Engineer: The target is Pcc1, a KEOPS complex subunit from Thermococci: MKPKRVQGKIVIEFPSEDIAEVVYTSVLYEHVSVPYRRSRVNFRREGRRIVLEIEANDSSAMRGTVNSYLRWIKVALDVLNI

The starting design is a 70-residue minibinder: NVYFYEYARNDKGKARIVLTFSIVDDDDGEEEAEYEEEIVYSFGDDSVVEEILPVVDAMMKALEYSEDNQ

The two are predicted to dock like this:
């Protein structure tokens, strides 16, 4: 099964566009600052939704990528005190 | 503004999170396994990391098991 890839999609729908925009902007700063990636990541906002589309070489790379983005989202939420 | 802050607090903020993970064959692009989970996260309880990462870990283990049994 060596030629297989892992694909992931995470959609987070916040209660308002204002919250989604703040979280998006905070994480976007981190997203564009990463100098090297084990995965290809599409990161975008659609209204109240934040969408991550991830293509990783294996489950380990996927797990690490998701962990990074979730931690950046957590920081943004902590700043919003929610 | 104080009114805006109080309104937001009274709204009992929740986020809906949908996670979809799959294995795709590089040779023909065929999707071999797919797992999807939905989580409702309530602000003010546990951190978003503590709510979601265990689910992701379980989904990755399921994908690995499916891979090994092929």
């Amino acid at each position: 099964m060596k030629p297989k890839r892992v694909q992931g999609k995470i959609v987070i729908e916040f209660p308002s566009e204002d919250i989604a925009e703040v979280v998006y902007t905070s994480v976007l700063y981190e997203h564009v600052s990463v100098p090297y990636r084990r995965s290809r990541v599409n990161f975008r906002r659609e209204g109240r939704r934040i969408v991550l589309e991830i293509e990783a070489n294996d489950s380990s790379a996927m797990r690490g990528t998701v962990n990074s983005y979730l931690r950046w989202i957590k920081v943004a939420l902590d700043v919003l005190n929610i | 503004n104080v009114y805006f802050y109080e309104y937001a607090r009274n709204d009992k903020g929740k986020a809906r999170i949908v996670l979809t993970f799959s294995i795709v064959d590089d040779d023909d692009g065929e999707e071999e396994a797919e797992y999807e989970e939905e989580i409702v996260y309530s602000f003010g309880d546990d951190s978003v990391v503590e709510e979601i990462l265990p689910v992701v870990d379980a989904m990755m283990k399921a994908l690995e098991y499916s891979e090994d049994n092929q």

How does it sit?

Analyst: Its first strand pairs, backbone to backbone, with the target strand from Arg5 to Glu13. Its second helix lies along the target helix carrying Arg63, Val66 and Leu70. All structures and binding effects here are computed estimates that await experimental confirmation.

Engineer: Binder Val49 rests against target Leu70, Arg71 and Lys74, while binder Glu67 grazes target Lys4. Suppose Val49 to Asn and Glu67 to Asp were present. Would this be a poorer binder?

Analyst: Yes, it is predicted to be poorer. Asp67 forms a salt bridge with target Lys4, but Asn49 hardly reaches the target helix. Lost hydrophobic packing may be responsible, though the changes are not separated.

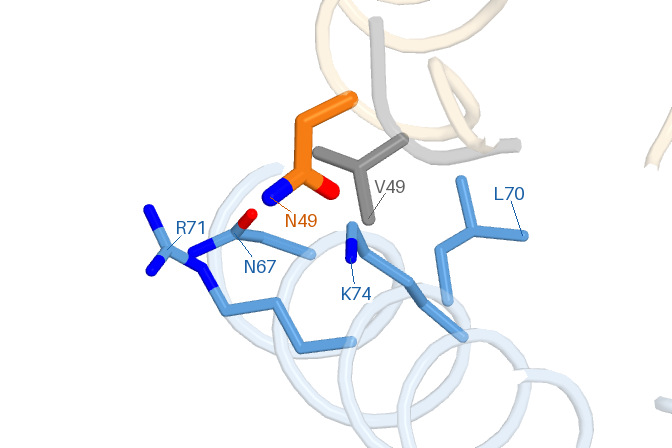
Val49 to Asn, with the old side chain gray, the new one orange, and target Asn67, Leu70, Arg71 and Lys74 blue. These views use one predicted model apiece and draw its polar contacts as dashes; the text goes by what most predictions agree on, which may be fewer bonds.

Engineer: Binder Ser22 pairs with the backbone of target Gln7, and binder Leu63 brushes target Val6. What's the likely effect of Ser22 to Glu with Leu63 to Ile?

Analyst: A large predicted loss in binding. No reliable bound arrangement emerges, so contacts cannot show which change matters.

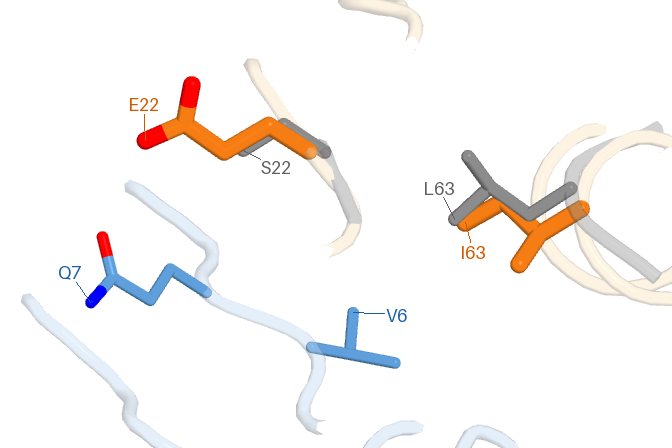
Ser22 to Glu and Leu63 to Ile, with target Val6 and Gln7.

Engineer: Binder Ala15 touches target Phe14, and binder Val18 pairs with target Val11. Would Ala15 to Pro with Val18 to Ile be worth keeping?

Analyst: No, predicted binding declines sharply, and the mutant cannot be placed with confidence. Proline may distort the pairing strand, but its effect is not isolated.

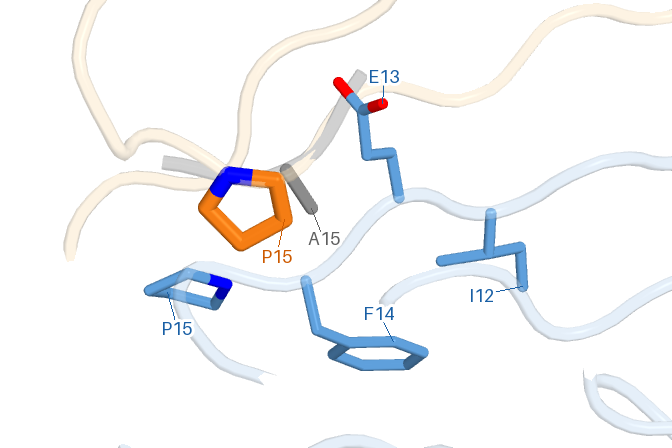
Ala15 to Pro, with target Ile12 through Pro15.

Engineer: In the helix, binder Leu53 lies against target Asn67 and Leu70. Does Leu53 to Glu sacrifice binding strength?

Analyst: No, predicted strength improves, and this mutant becomes the incumbent, the design that further changes build on. Glu53 makes no lasting target contact. Some helix contacts disappear, while binder Phe43, Leu63 and Glu67 gain contacts with target Ile19, Val6 and Asp58, respectively. The binder may settle differently, but nothing local explains the gain.

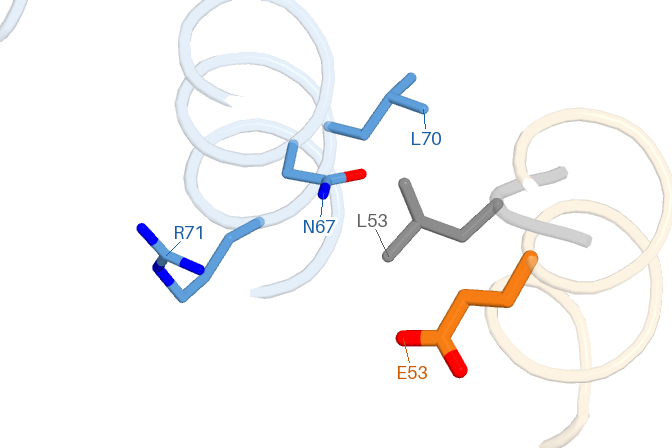
Leu53 to Glu, with target Asn67, Leu70 and Arg71.

Engineer: On the pairing strand, binder Ile17 sits against target Ile12. How would Ile17 to Val change the interaction?

Analyst: It is predicted to weaken it. Valine still touches target Ile12 but, being one carbon smaller, may fill the space less well.

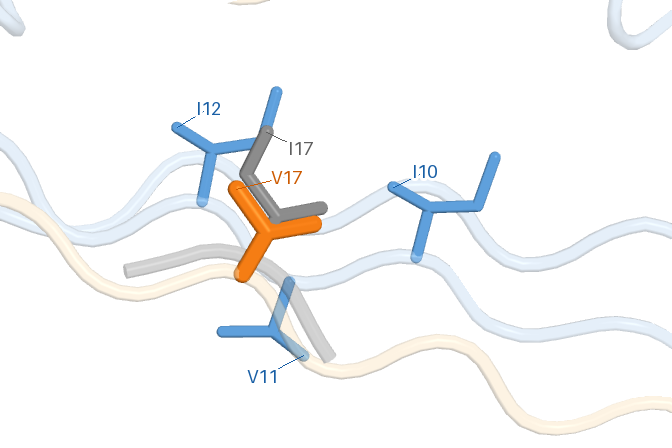
Ile17 to Val, with target Ile10, Val11 and Ile12.

Engineer: Next door, binder Arg16 pairs with the backbone of target Glu13. Suppose Arg16 to Lys accompanied Ile17 to Val. Would that be poorer than the incumbent?

Analyst: Yes, it is computed to be poorer. Both positions keep their contacts, and binder Phe43 gains target Leu77. The valine alone could account for the decline.

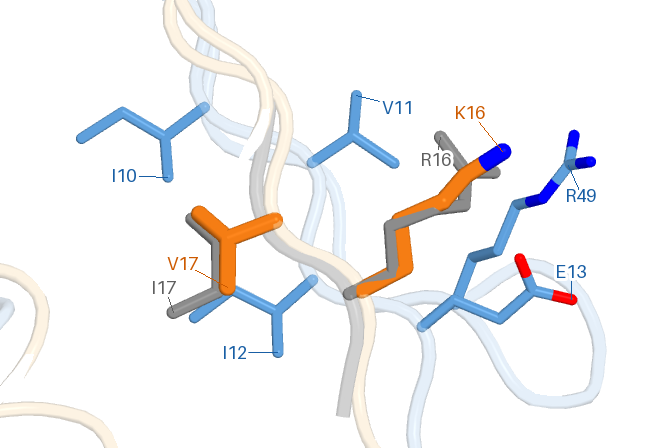
Arg16 to Lys and Ile17 to Val, with target Ile10 through Glu13 and Arg49.

Engineer: Binder Thr20 pairs with target Lys9. What's the likely effect of Thr20 to Asn?

Analyst: No real change is predicted, so the incumbent stays. The hydrogen bonding survives, presumably because it uses backbone atoms that asparagine also supplies.

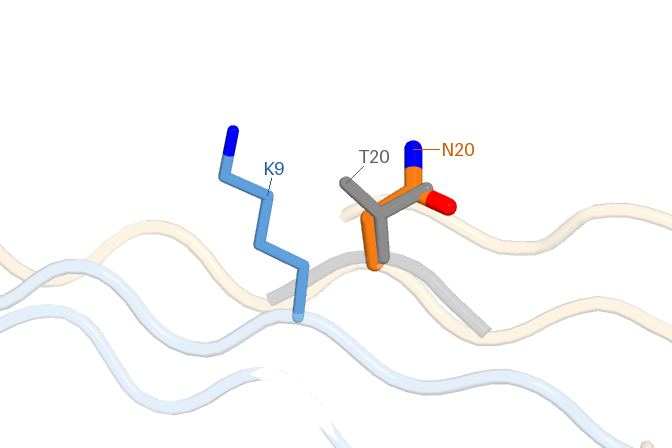
Thr20 to Asn, with target Lys9.

Engineer: Mid-strand, binder Leu19 nestles against target Ile10. If Leu19 to Asp were adopted, would it be worth keeping?

Analyst: No, modelled binding falls steeply, with no dependable placement on the target. Burying a charge against isoleucine is probably costly, and aspartate also suits strands poorly.

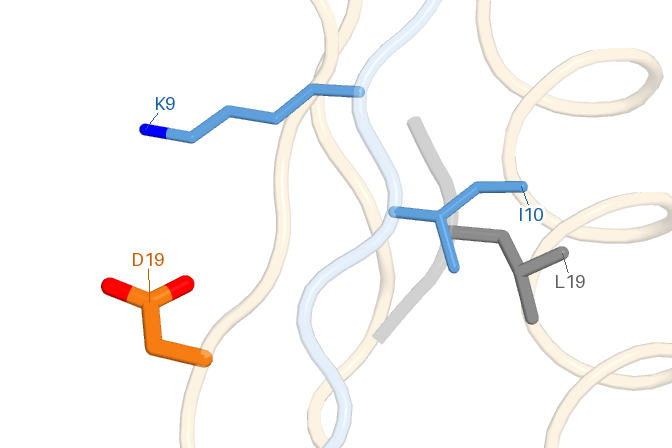
Leu19 to Asp laid onto the earlier design's pose, with target Lys9 and Ile10.

Engineer: From a loop, binder Phe43 reaches target Pro15, Ile19 and Ile82. Does Phe43 to Thr sacrifice strength?

Analyst: Yes, predicted strength drops. Threonine touches only Pro15 of that group, and seems too short to cover the hydrophobic patch.

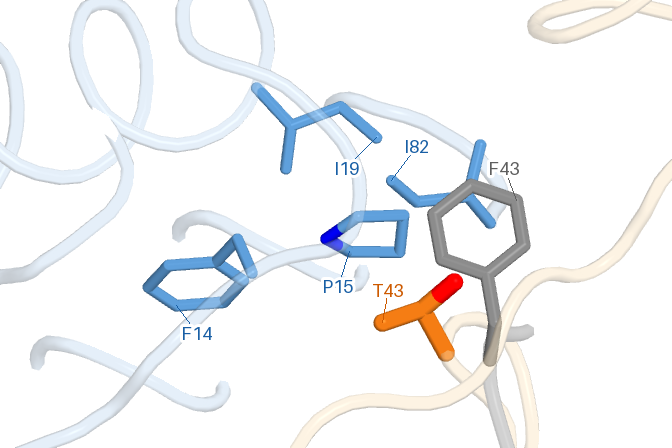
Phe43 to Thr, with target Phe14, Pro15, Ile19 and Ile82.

Engineer: Binder loop residue Asp26 touches target Pro3 and Lys4 and forms a salt bridge with Arg5. How would Asp26 to Asn, together with Ile17 to Val beside target Ile12, change the interaction?

Analyst: It is expected to strengthen it, and both changes enter the incumbent. Val17 keeps its contact. Asn26 retains a backbone bond to target Pro3 and trades the salt bridge for hydrogen bonds to target Arg5 and the Lys4 backbone. Since the valine alone is unfavorable, the credit probably belongs to asparagine, whose amide can both donate and accept hydrogen bonds.

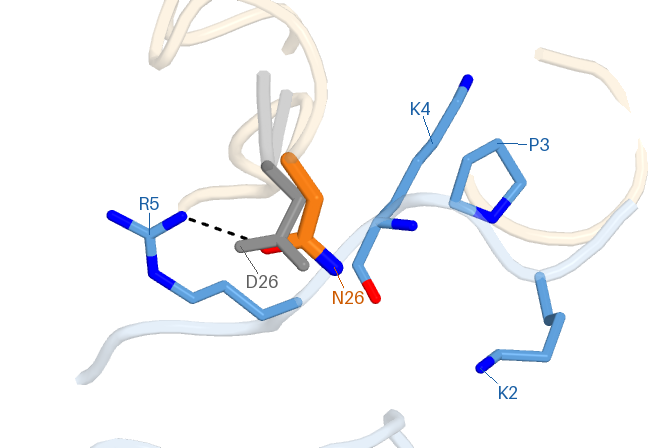
Asp26 to Asn, with target Lys2 through Arg5.

Engineer: Binder Lys14 skims target Glu13, Phe14 and Pro15, and binder Leu63 now rests on target Val6 and Ser59. Suppose Lys14 to Glu and Leu63 to Ile were present. Would binding be poorer?

Analyst: Yes, the prediction is poorer. Glu14 remains peripheral, and Ile63 keeps target Val6 but loses Ser59. Repulsion from target Glu13 or a worse fit of isoleucine in the helix could each contribute.

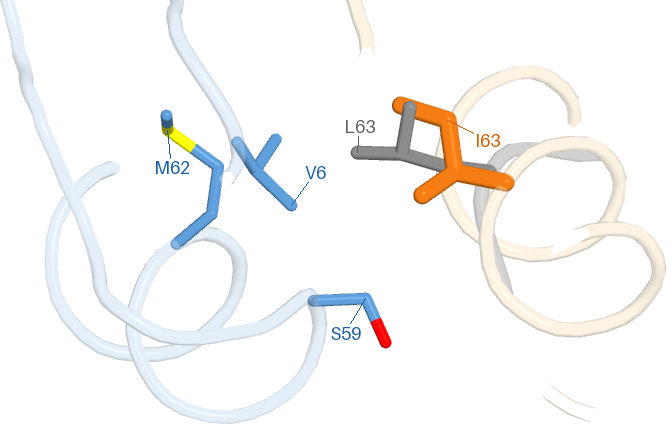
Leu63 to Ile, with target Val6, Ser59 and Met62.

Engineer: Binder Ile23 contacts target Lys4, and binder Met60 lies against target Met62 and Arg63. What's the likely effect of Ile23 to Pro with Met60 to Leu?

Analyst: A predicted loss. Leu60 keeps both partners, but Pro23 makes only glancing contact, and binder Asn26 loses target Pro3. That suggests proline disturbs the end of the strand, although leucine may share the blame.

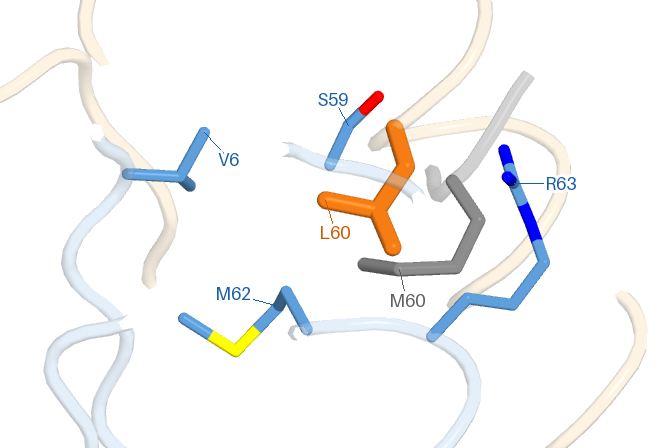
Met60 to Leu, with target Val6, Ser59, Met62 and Arg63.

Engineer: Target Lys4 meets both binder Ile23 and, through a salt bridge, Glu32 on the binder's second strand. Would Ile23 to Leu with Glu32 to Arg be worth keeping?

Analyst: Yes, predicted binding improves, and both join the incumbent. Leu23 still contacts target Lys4, Arg32 scarcely reaches it, and binder Val56 shifts from target Leu70 to Val66. The salt bridge appears dispensable, but the contacts do not explain the gain, and neither change can take sole credit.

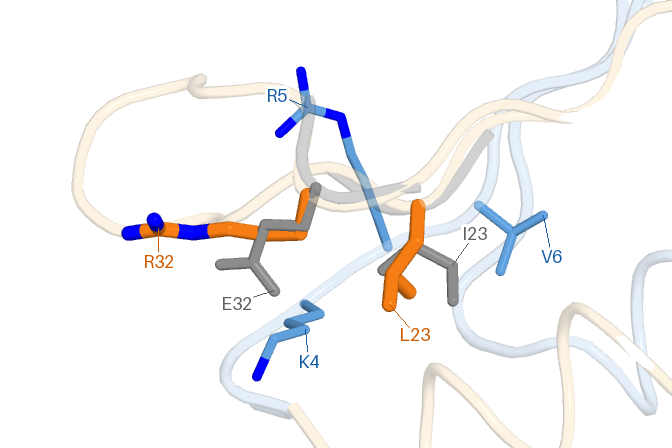
Ile23 to Leu and Glu32 to Arg, with target Lys4, Arg5 and Val6.

Engineer: Binder Asp45 sits in a loop without a stable target contact. Does Asp45 to Tyr sacrifice strength?

Analyst: No, computed strength is preserved, and the incumbent stays. Tyrosine finds no steady partner either, probably because it is too far away.

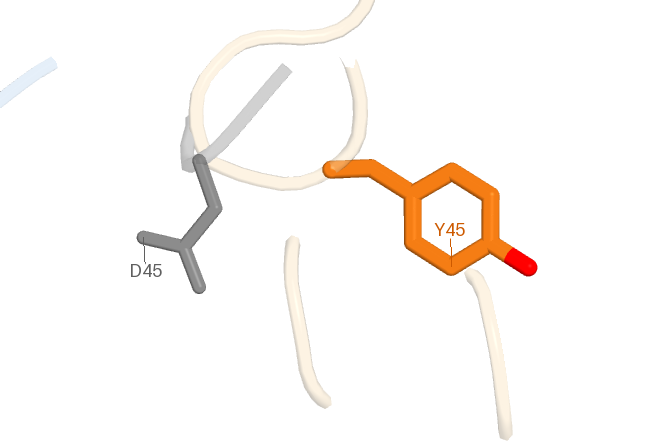
Asp45 to Tyr, with no target residue close enough to draw.

Engineer: In the helix, binder Asp57 forms a salt bridge with target Arg63. How would Asp57 to Asn change the interaction?

Analyst: It is predicted to change little, so Asp57 remains. Asparagine hydrogen-bonds to the same arginine, which may offset the lost charge.

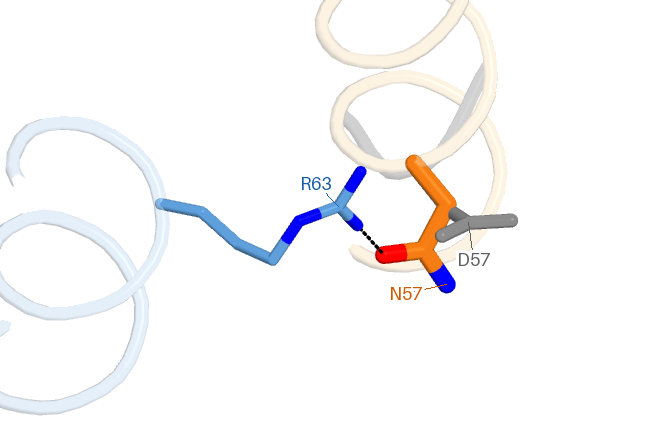
Asp57 to Asn, with target Arg63.

Engineer: Suppose the binder carried Leu23 to Gln and Asp57 to Gln, at its contacts with target Lys4 and Arg63. Would it be poorer?

Analyst: Yes, far poorer by prediction, with no trustworthy bound structure. Since position 57 tolerates a neutral amide in asparagine, losing the hydrophobic side chain at 23 is the likelier cause, though it is not isolated.

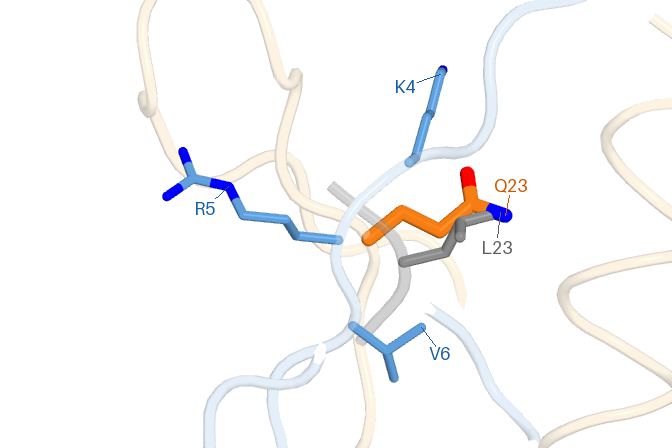
Leu23 to Gln, with target Lys4, Arg5 and Val6.

Engineer: Binder Ser22 pairs with target Gln7, and binder Met60 covers target Met62 and Arg63. What's the likely effect of Ser22 to Ile with Met60 to Asn?

Analyst: A large expected loss, leaving the mutant's placement uncertain. Short, polar asparagine may fail to replace methionine's packing, but the strand change could matter too.

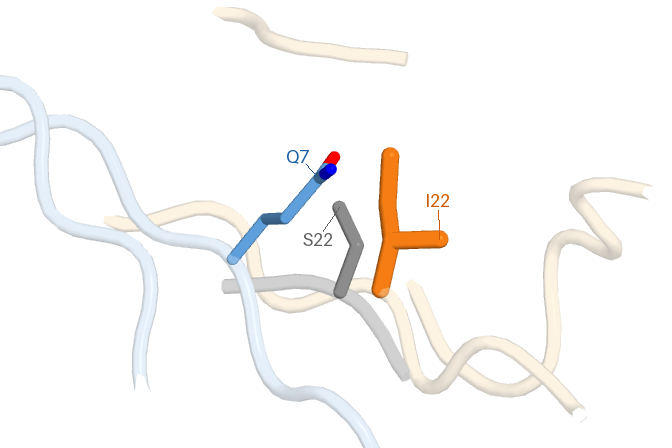
Ser22 to Ile, with target Gln7.

Engineer: Which design comes out best overall?

Analyst: The incumbent carrying Ile17 to Val, Ile23 to Leu, Asp26 to Asn, Glu32 to Arg and Leu53 to Glu. It has a confidently modelled interface and is predicted to bind far better than the start: NVYFYEYARNDKGKARVVLTFSLVDNDDGEERAEYEEEIVYSFGDDSVVEEIEPVVDAMMKALEYSEDNQ

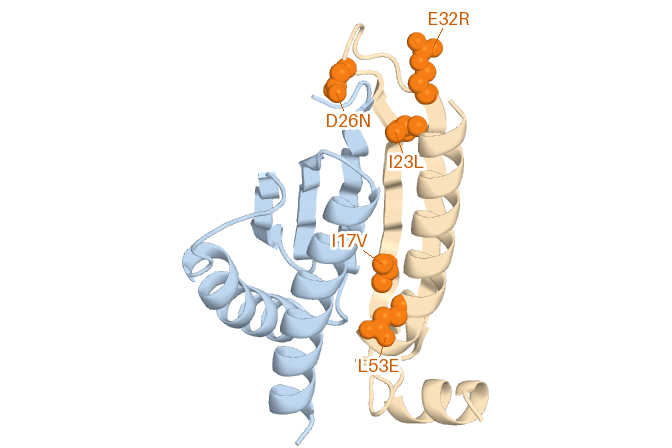
The final complex, with the target pale blue, the binder pale orange and side chains that differ from the start as orange spheres.

Engineer: What does this target want from a binder?

Analyst: The predictions favor a regular strand that pairs through the backbones of binder positions 16, 18, 20, 22 and 24, with hydrophobic side chains between them. Binder position 17 meets target Ile12, where isoleucine does better than valine in the single-change comparison. Binder Leu19 meets target Ile10, binder Phe21 reaches target Met62 and Val66, and binder Leu23 lies against target Lys4.

Beyond the strand, they favor an amide at binder position 26 for the target's N-terminal backbone, and a large hydrophobic side chain at 43 for the patch around target Pro15 and Ile19. The best binder's helix keeps nonpolar Val49, Met60 and Leu63, although these are varied only alongside other changes. It also does better with glutamate than leucine at 53, and accepts either aspartate or asparagine at 57 opposite target Arg63.

The predictions argue most directly against aspartate at binder position 19 and a small polar residue at 43. Less certainly, because the evidence comes from paired changes, they disfavor proline in the pairing strand, replacing Ser22, and polar residues at 23, 49 or 60.